# Mutating a nanobody against a RelE/ParE family toxin

The target is a type II toxin-antitoxin system RelE/ParE family toxin from Endozoicomonas.

Target sequence: MKVRLSVAARDDYRKIATYLDEHCPAVTDRILDTLKFNLDRLQDHPMAGNKVGRYRKIQVVGTPYVMYYLLTTSELLVVRIFHEKQKR

Starting nanobody, numbered sequentially like the target: EVQLQASGGGLVQAGGSLRLSCAASRSISDWEYQGWYRQAPGKQRELVASIIGGDLEDYPDSVKGRFAISRDNAENTVYLQMNSLKPEDTAVYYCNTANDYNAEFWGQGTQVTVSS

The predicted pose of the binder on its target:
């Protein structure tokens, strides 16, 4: 299944990268690589996230981040990437 | 368990506006997803607005630019502002909320009728 990021999710990714460079530069590359790895895994396991209304939510293992995504018949659209405590 | 009460439906002329309310029996700030759906006679229920994380809104093309979802955590209420209403918008409107622990609750419907 093809995986895409929405404009909002790409902005979330950039904000995460900026935050990590400013506050935790030693771990920035590892966290971002882990995010990319988990995005690639969703291609093979699109149903791995828990349903939340019309979305699915998945913890990015090895990071404090979660992804929200939508499924269509042919693609997976990541709509947001939040810190696990940011969502309330 | 969350109980939802949808209200604000009624009869309105084409081009008019309505604001639907969905009042929750307790706080919805811990519930990530809120949605508005509609079902016309003989049709499947369809999404008309959703909000996740309190800020990401989504709308089908048929209502985009005319409908707006919002949420008031202090009042535990979700709203649907419907503008520029058309006869095609005639349906029973439903609200729901959901979390990632496989819990989902639906309100009773409220009828919206748009006359030409």
């Amino acid at each position: 299944m093809k995986v895409r990021l929405s404009v909002a999710a790409r902005d979330d990714y950039r904000k995460i990268a900026t935050y990590l460079d400013e506050h935790c530069p030693a771990v920035t590359d590892r966290i971002l690589d882990t995010l990319k790895f988990n995005l690639d895994r969703l291609q093979d396991h699109p149903m791995a996230g828990n349903k939340v209304g019309r979305y699915r939510k998945i913890q990015v293992v090895g990071t404090p981040y979660v992804m929200y995504y939508l499924l269509t018949t042919s693609e997976l659209l990541v709509v947001r990437i939040f810190h696990e405590k940011q969502k309330r | 368990e969350v109980q939802l009460q949808a209200s604000g439906g009624g009869l309105v002329q084409a081009g008019g506006s309505l604001r639907l309310s969905c009042a929750a029996s307790r706080s919805i700030s811990d519930w990530e997803y809120q949605g508005w759906y509609r079902q016309a006679p003989g049709k499947q229920r369809e999404l008309v607005a959703s909000i996740i994380g309190g800020d990401l809104e989504d709308y089908p093309d048929s209502v985009k630019g005319r409908f707006a979802i919002s949420r008031d955590n202090a009042e535990n209420t979700v709203y649907l502002q419907m503008n520029s209403l058309k006869p095609e918008d005639t349906a029973v409107y439903y609200c729901n909320t959901a979390n990632d622990y496989n819990a989902e609750f639906w309100g009773q419907g409220t009828q919206v009728t748009v006359s030409s």

All the structures and outcomes here come from a structural model, so they are plausible predictions that no measurement has checked.

## Round 1: Tyr33Phe

Tyr33, in the nanobody's CDR1, lies against the target's Val52, Gly53, Arg54 and Tyr55. Tyr33Phe is expected to weaken binding sharply relative to the starting design, our current lead. The model cannot place the variant reliably. Only a hydroxyl is gone, so it may matter, though it has no evident hydrogen bond to the target.

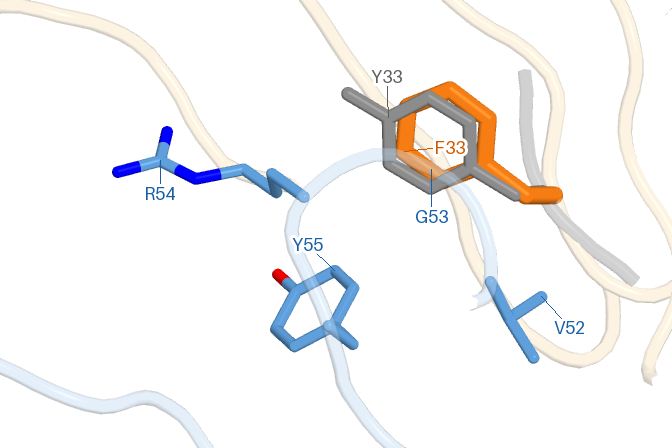
Tyr33Phe beside target Val52, Gly53, Arg54 and Tyr55, with the old side chain gray, the new one orange and target residues blue. Throughout, dashed lines are the polar contacts of just the one model drawn; the discussion ignores those that don't recur across predictions.

## Round 2: Tyr33Ser

Serine keeps a hydroxyl but drops the ring that covers target residues Val52 to Tyr55. The modeled complex suggests that Tyr33Ser loosens binding compared with the current lead. The pose is again uncertain. Serine is probably too short to cover this stretch, though why it costs less than phenylalanine is unclear.

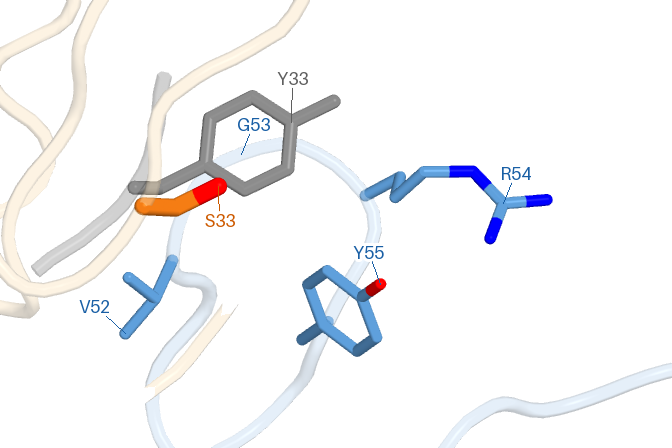
Tyr33Ser with target Val52, Gly53, Arg54 and Tyr55.

## Round 3: Ser29Asp

Ser29 in CDR1 only grazes the target's Arg88. The Ser29Asp variant's predicted affinity is essentially maintained, and the current lead stands. Aspartate also just brushes Arg88, so the opposite charges apparently stay too loosely associated to help.

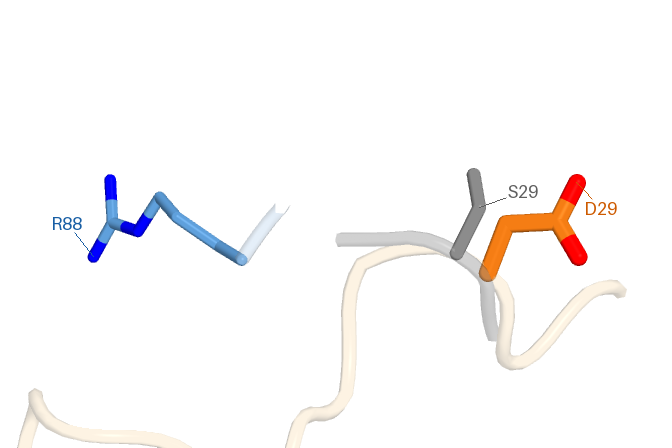
Ser29Asp near target Arg88.

## Round 4: Asp58Trp

Asp58 in CDR2 forms a salt bridge with the target's Arg54. The binder with Asp58Trp should, by prediction, bind far less avidly than the current lead. No dependable pose emerges. Tryptophan removes the charge and adds considerable bulk, and either could be responsible.

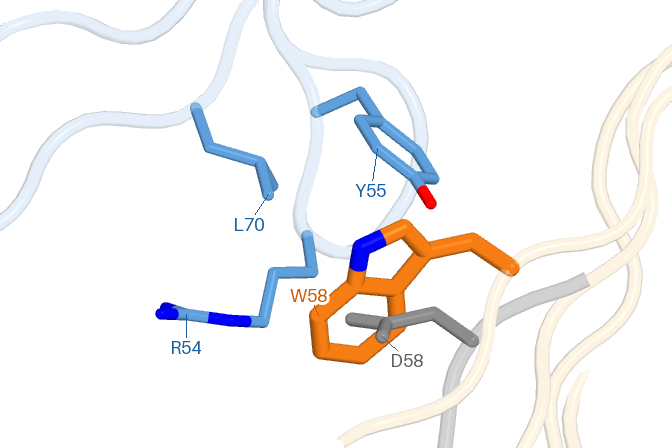
Asp58Trp with target Arg54, Tyr55 and Leu70.

## Round 5: Ile52Arg

Ile52 in CDR2 rests against the target's Tyr55 and Tyr68. Of the current lead and the Ile52Arg variant, the better predicted binder is the lead, by a wide margin. The variant finds no convincing position. A long, charged side chain is presumably a poor substitute for a compact hydrophobe against these rings.

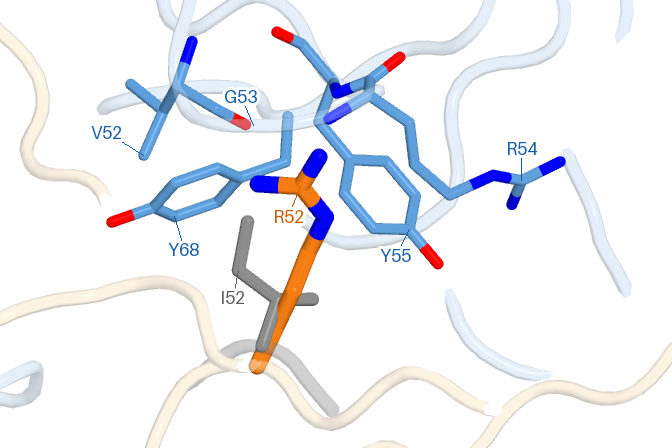
Ile52Arg, laid onto the earlier design's pose, with target Val52, Gly53, Arg54, Tyr55 and Tyr68.

## Round 6: Asp58Asn

Asparagine preserves the size of Asp58 while neutralizing the group that pairs with target Arg54. Versus the current lead, the Asp58Asn variant is predicted to be much the weaker binder. Its docking is unresolved, as with tryptophan. Since the shape hardly changes, the missing negative charge is the likely common cause.

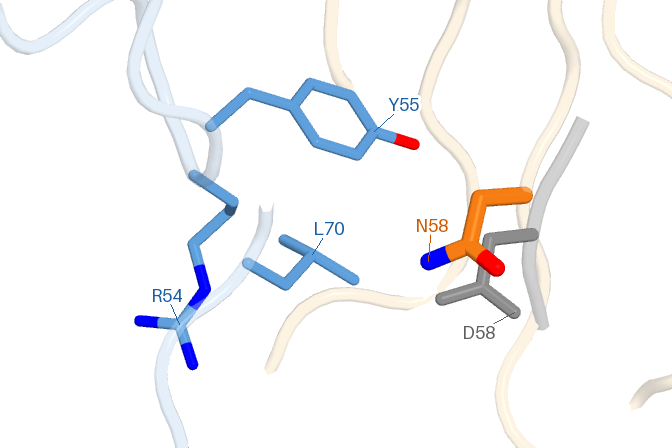
Asp58Asn with target Arg54, Tyr55 and Leu70.

## Round 7: Glu32Gly

Glu32 in CDR1 touches the target's Val52, forms a salt bridge with Lys57 and hydrogen-bonds to Tyr68. Glu32Gly is expected to leave binding about as is, so the current lead stays.

Glycine merely skims target Tyr68 and Arg88, and the pose shifts. The nanobody's Ser29 and Tyr33 hydrogen-bond to the target backbone at Arg88 and Gly53, respectively, and its Ile52 reaches target Phe82. Meanwhile Tyr33 leaves target Arg54 and Tyr55, and nanobody Leu56 leaves target Arg80. Gains and losses seem to cancel.

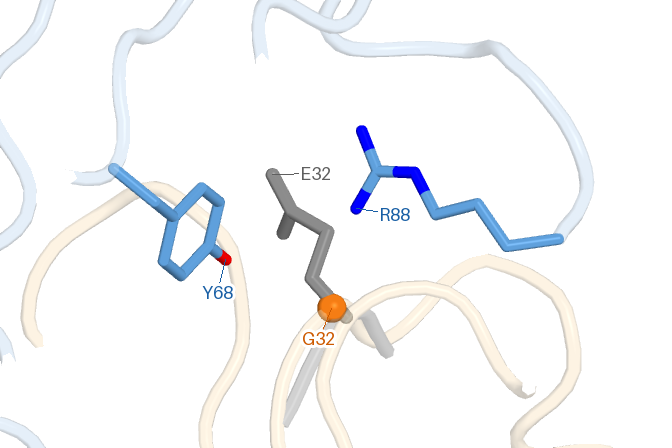
Glu32Gly near target Tyr68 and Arg88, with the old binder laid onto the new pose.

## Round 8: Ser50Ile + Gly54Ile

In CDR2, Ser50 lightly contacts the target's Arg54 and Tyr55, while Gly54 skims its Arg88. The modeled complex suggests that Ser50Ile + Gly54Ile greatly loosens binding relative to the current lead. There is no trustworthy pose. Both mutations bring hydrophobic bulk near an arginine, and losing glycine could strain the loop, but their effects cannot be separated.

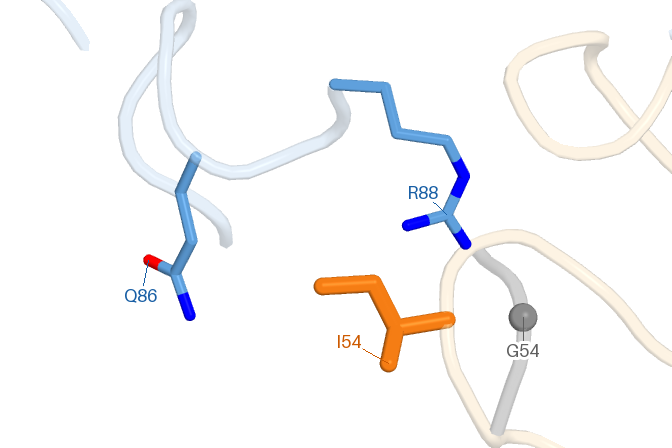
Gly54Ile, with the variant laid onto the earlier design's pose, near target Gln86 and Arg88.

## Round 9: Ser50Asp

Here the nanobody's Ser50, at the margin of target Arg54 and Tyr55, changes alone. The Ser50Asp variant's predicted affinity increases, and it becomes the current lead.

Asp50 forms a salt bridge with Arg54, which now sits between two nanobody carboxylates, with Asp58 also lying against it. That charge pairing probably drives the gain. Nearby, the nanobody's Ile52 picks up target Val52, its Glu32 moves from Val52 toward target Lys57, and its Tyr33 comes off Arg54.

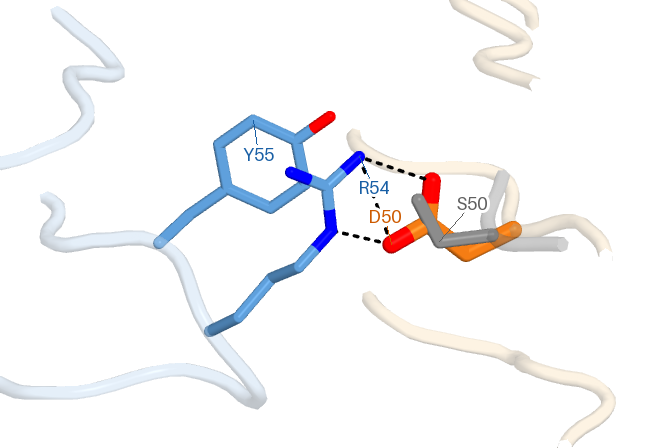
Ser50Asp with target Arg54 and Tyr55.

## Round 10: Gly54Asp + Asp58Glu

The nanobody's Gly54 is at the fringe of target Arg88, and its Asp58 lies against and pairs with target Arg54. The binder with Gly54Asp + Asp58Glu is predicted to bind about as avidly as the current lead, which is retained.

Asp54 only brushes Arg88, and Glu58 only grazes target Arg54 and Tyr55. Among other adjustments, nanobody Asp55 loses its salt bridge to target Arg80. Perhaps a nearby negative charge at 58 suffices once Asp50 holds Arg54, though the two mutations could offset each other.

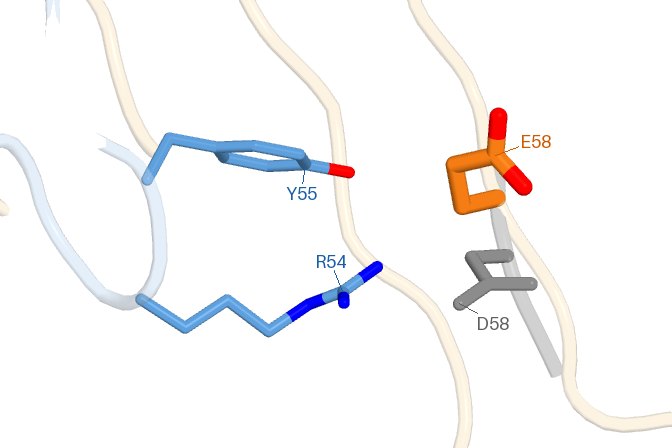
Asp58Glu with target Arg54 and Tyr55.

## Round 11: Leu56Tyr

Leu56 in CDR2 sits against the target's Val79 and Arg80. Of the current lead and the Leu56Tyr variant, the better predicted binder is the variant, which takes over as lead.

Tyr56 keeps both contacts and extends to Ala8 on a target helix, while nanobody Glu32 gains a salt bridge to target Arg88. The larger ring probably helps by covering surface that leucine cannot reach.

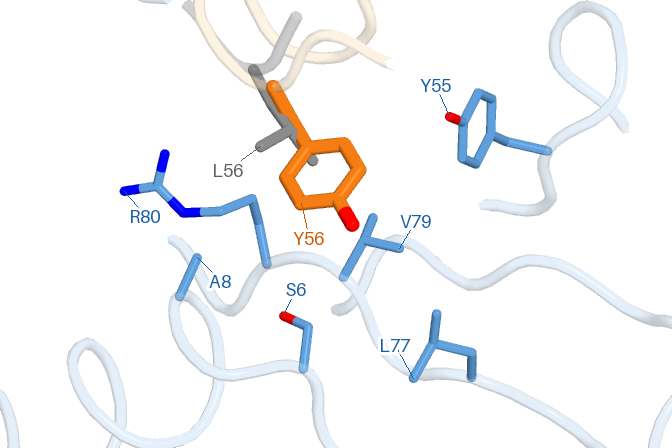
Leu56Tyr with target Ser6, Ala8, Tyr55, Leu77, Val79 and Arg80.

## Round 12: Ile52Phe

The nanobody's Ile52 now nestles among target Val52, Tyr55 and Tyr68. Versus the current lead, the Ile52Phe variant is predicted to be a far weaker binder. Phenylalanine touches the same residues, and nanobody Tyr56 even adds target Tyr55, so the contacts do not explain the drop. Taken with arginine, it suggests little tolerance for anything larger than isoleucine.

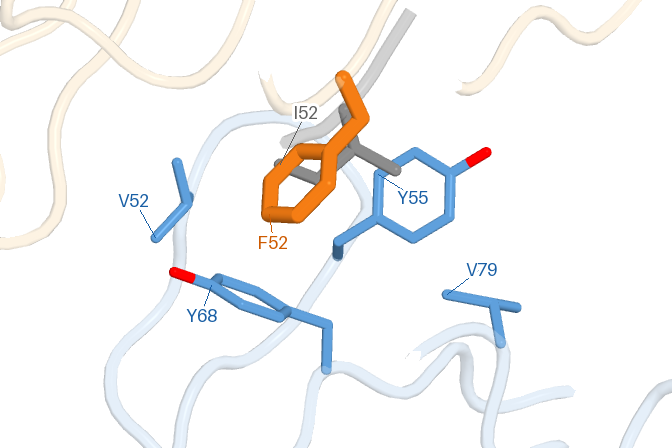
Ile52Phe with target Val52, Tyr55, Tyr68 and Val79.

## Round 13: Tyr33Phe

With Asp50 and Tyr56 in place, the nanobody's Tyr33 covers target Val52, Gly53 and Tyr55. Tyr33Phe is expected to weaken binding relative to the current lead. This time the pose holds, the ring keeps its neighbors, and Asp50 settles against target Tyr55. The hydroxyl seems to contribute something these contacts do not reveal.

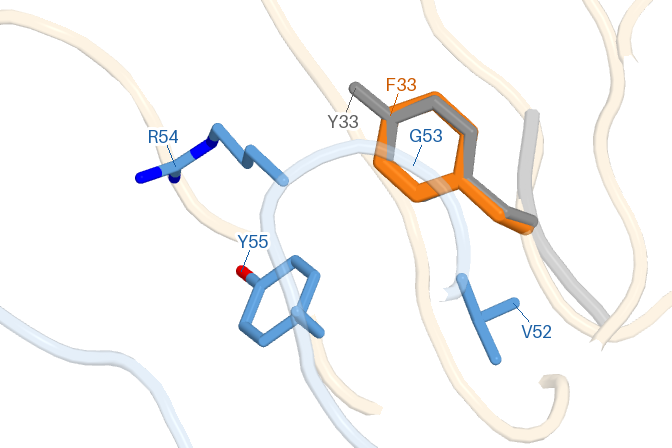
Tyr33Phe with target Val52, Gly53, Arg54 and Tyr55.

## Round 14: Trp31Leu + Tyr33Phe

Trp31 in CDR1 has no lasting contact with the target, whereas Tyr33 meets target Val52, Gly53 and Tyr55. The modeled complex suggests that Trp31Leu + Tyr33Phe loosens binding compared with the current lead. Leu31 also stays off the target, and Phe33 sits as it does in round 13. That mutation alone gives a similar decline, so Leu31 appears to add little.

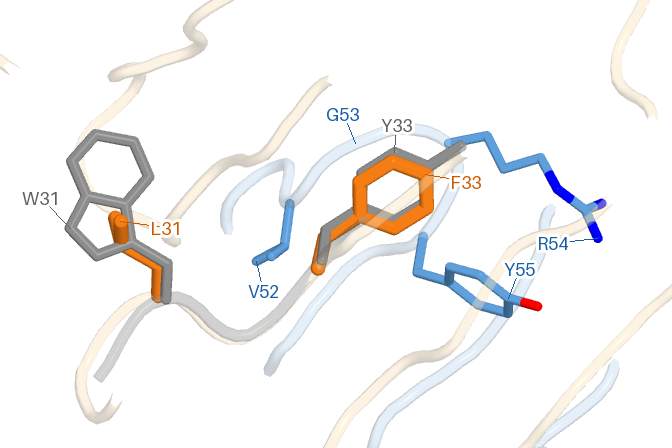
Tyr33Phe, in the variant also carrying Trp31Leu, with target Val52, Gly53, Arg54 and Tyr55.

## Round 15: Asp50Phe

The nanobody's Asp50 is paired by charge with target Arg54. The Asp50Phe variant's predicted affinity falls steeply from that of the current lead. The model no longer settles on a complex. Phenylalanine forfeits the salt bridge and probably crowds a site that accepts serine and aspartate, consistent with the isoleucine-containing variant of round 8.

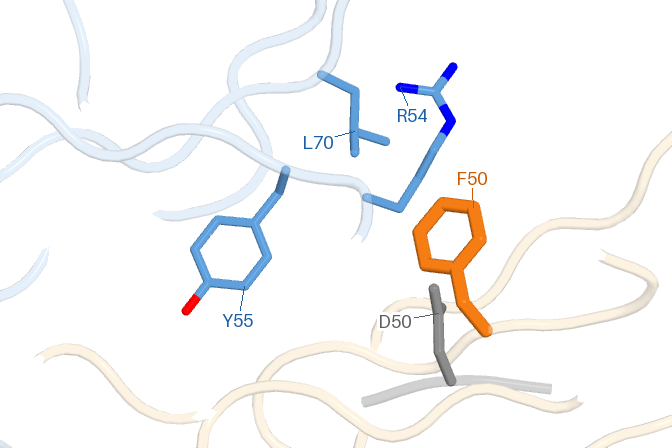
Asp50Phe with target Arg54, Tyr55 and Leu70.

## Round 16: Glu32Thr + Glu57Arg

The nanobody's Glu32 makes salt bridges to target Lys57 and Arg88 and a hydrogen bond to Tyr68, while Glu57 in CDR2 has no consistent target contact. The binder with Glu32Thr + Glu57Arg should, by prediction, bind more avidly than the current lead, and replaces it.

Thr32 leans on Tyr68, and Arg57 makes no persistent contact. Asp100 in CDR3 now touches and hydrogen-bonds to Tyr68, and nanobody Tyr56 reaches target Ser6, although nanobody Arg71 loses a hydrogen bond to the Arg88 backbone. A shorter residue at 32 may let Asp100 take over, but neither mutation can be credited alone.

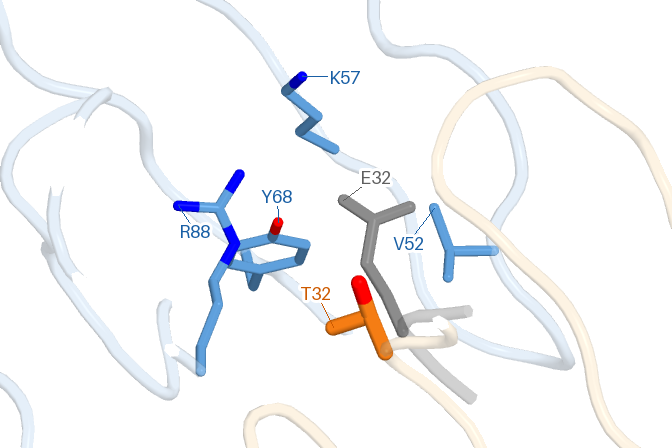
Glu32Thr with target Val52, Lys57, Tyr68 and Arg88.

## Round 17: Ile52Phe + Asn102Gly

The nanobody's Ile52 contacts target Val52, Tyr55 and Tyr68, and Asn102 in CDR3 brushes target Asn50 and Lys51. Of the current lead and the Ile52Phe + Asn102Gly variant, the lead is by far the better predicted binder.

Phe52 trades target Val52 for Val79, and Gly102 has no stable contact. Nanobody Thr32 slips from target Tyr68 to Val52, and Tyr56 loses target Ser6 and Arg80. Given round 12, phenylalanine is the likelier cause.

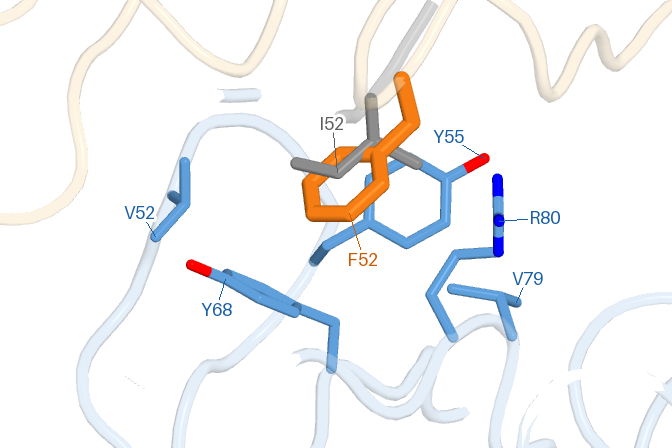
Ile52Phe with target Val52, Tyr55, Tyr68, Val79 and Arg80.

## Round 18: Ser29Glu + Tyr33Glu

In CDR1, Ser29 grazes target Arg88, and Tyr33 spans target Val52, Gly53 and Tyr55. Versus the current lead, the Ser29Glu + Tyr33Glu variant is predicted to be a much weaker binder.

Glu29 gains a salt bridge to target Lys87 and a backbone hydrogen bond with Arg88, but Glu33 retains only Tyr55. The lost ring plausibly outweighs those additions, though neither mutation is tested separately.

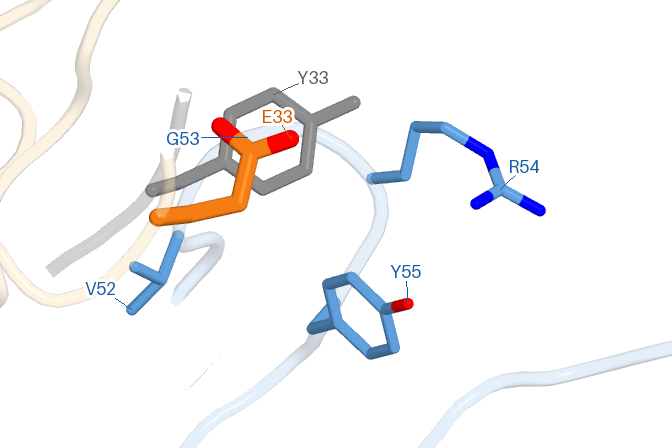
Tyr33Glu with target Val52, Gly53, Arg54 and Tyr55.

## Round 19: Tyr33Phe

Now beside Thr32, the nanobody's Tyr33 still rests on target Val52, Gly53 and Tyr55. Tyr33Phe is expected to weaken binding, so the current lead stands. Phe33 keeps those neighbors and adds target Arg54, but nanobody Asp58 lies less closely against Arg54, and Ala98 in CDR3 leaves Val52. The hydroxyl may help set how the ring and its surroundings sit.

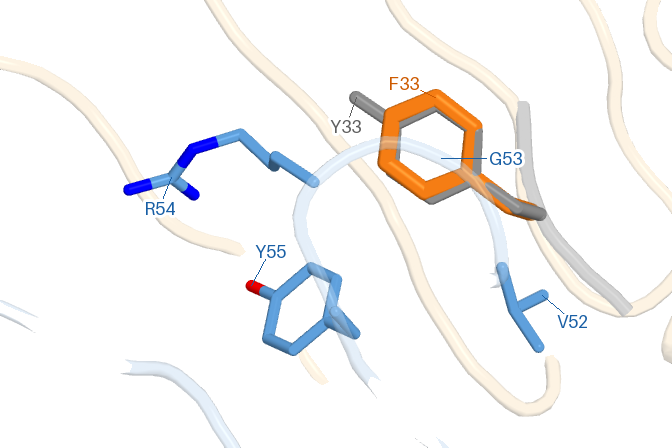
Tyr33Phe with target Val52, Gly53, Arg54 and Tyr55.

## What the target wants from a binder

The best design is the round 16 lead, carrying Glu32Thr + Ser50Asp + Leu56Tyr + Glu57Arg. It is predicted to bind far better than the starting nanobody, with moderate confidence in its interface.

Final sequence: EVQLQASGGGLVQAGGSLRLSCAASRSISDWTYQGWYRQAPGKQRELVADIIGGDYRDYPDSVKGRFAISRDNAENTVYLQMNSLKPEDTAVYYCNTANDYNAEFWGQGTQVTVSS

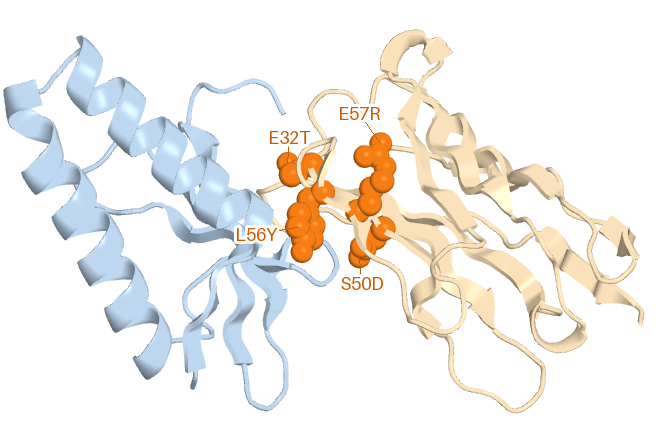
The whole final complex, with the target pale blue, the nanobody pale orange and side chains that differ from the start as orange spheres.

The predictions favor acidic side chains facing the target's basic ones. Nanobody Asp50 and Asp58 flank target Arg54, with framework Leu47 alongside, and Asp50 also hydrogen-bonds to target Tyr55. Nanobody Asp55 pairs with target Arg80, and Asp100 with Lys57 and Arg88, although neither aspartate is mutated here.

Around these charges, shape matters. The predictions favor tyrosine at nanobody position 33 over target Val52, Gly53 and Tyr55, compact isoleucine at 52 against Val52, Tyr55 and Tyr68, and tyrosine at 56 spanning Ser6, Ala8, Val79 and Arg80. Position 32 needs no charge, and threonine there is favored together with Arg57.

They disfavor bulky hydrophobes at 50, larger side chains at 52, loss of the acid at 58, and every tested replacement of Tyr33, even phenylalanine. An acid at 29 or 54, near target Arg88, brings no evident benefit.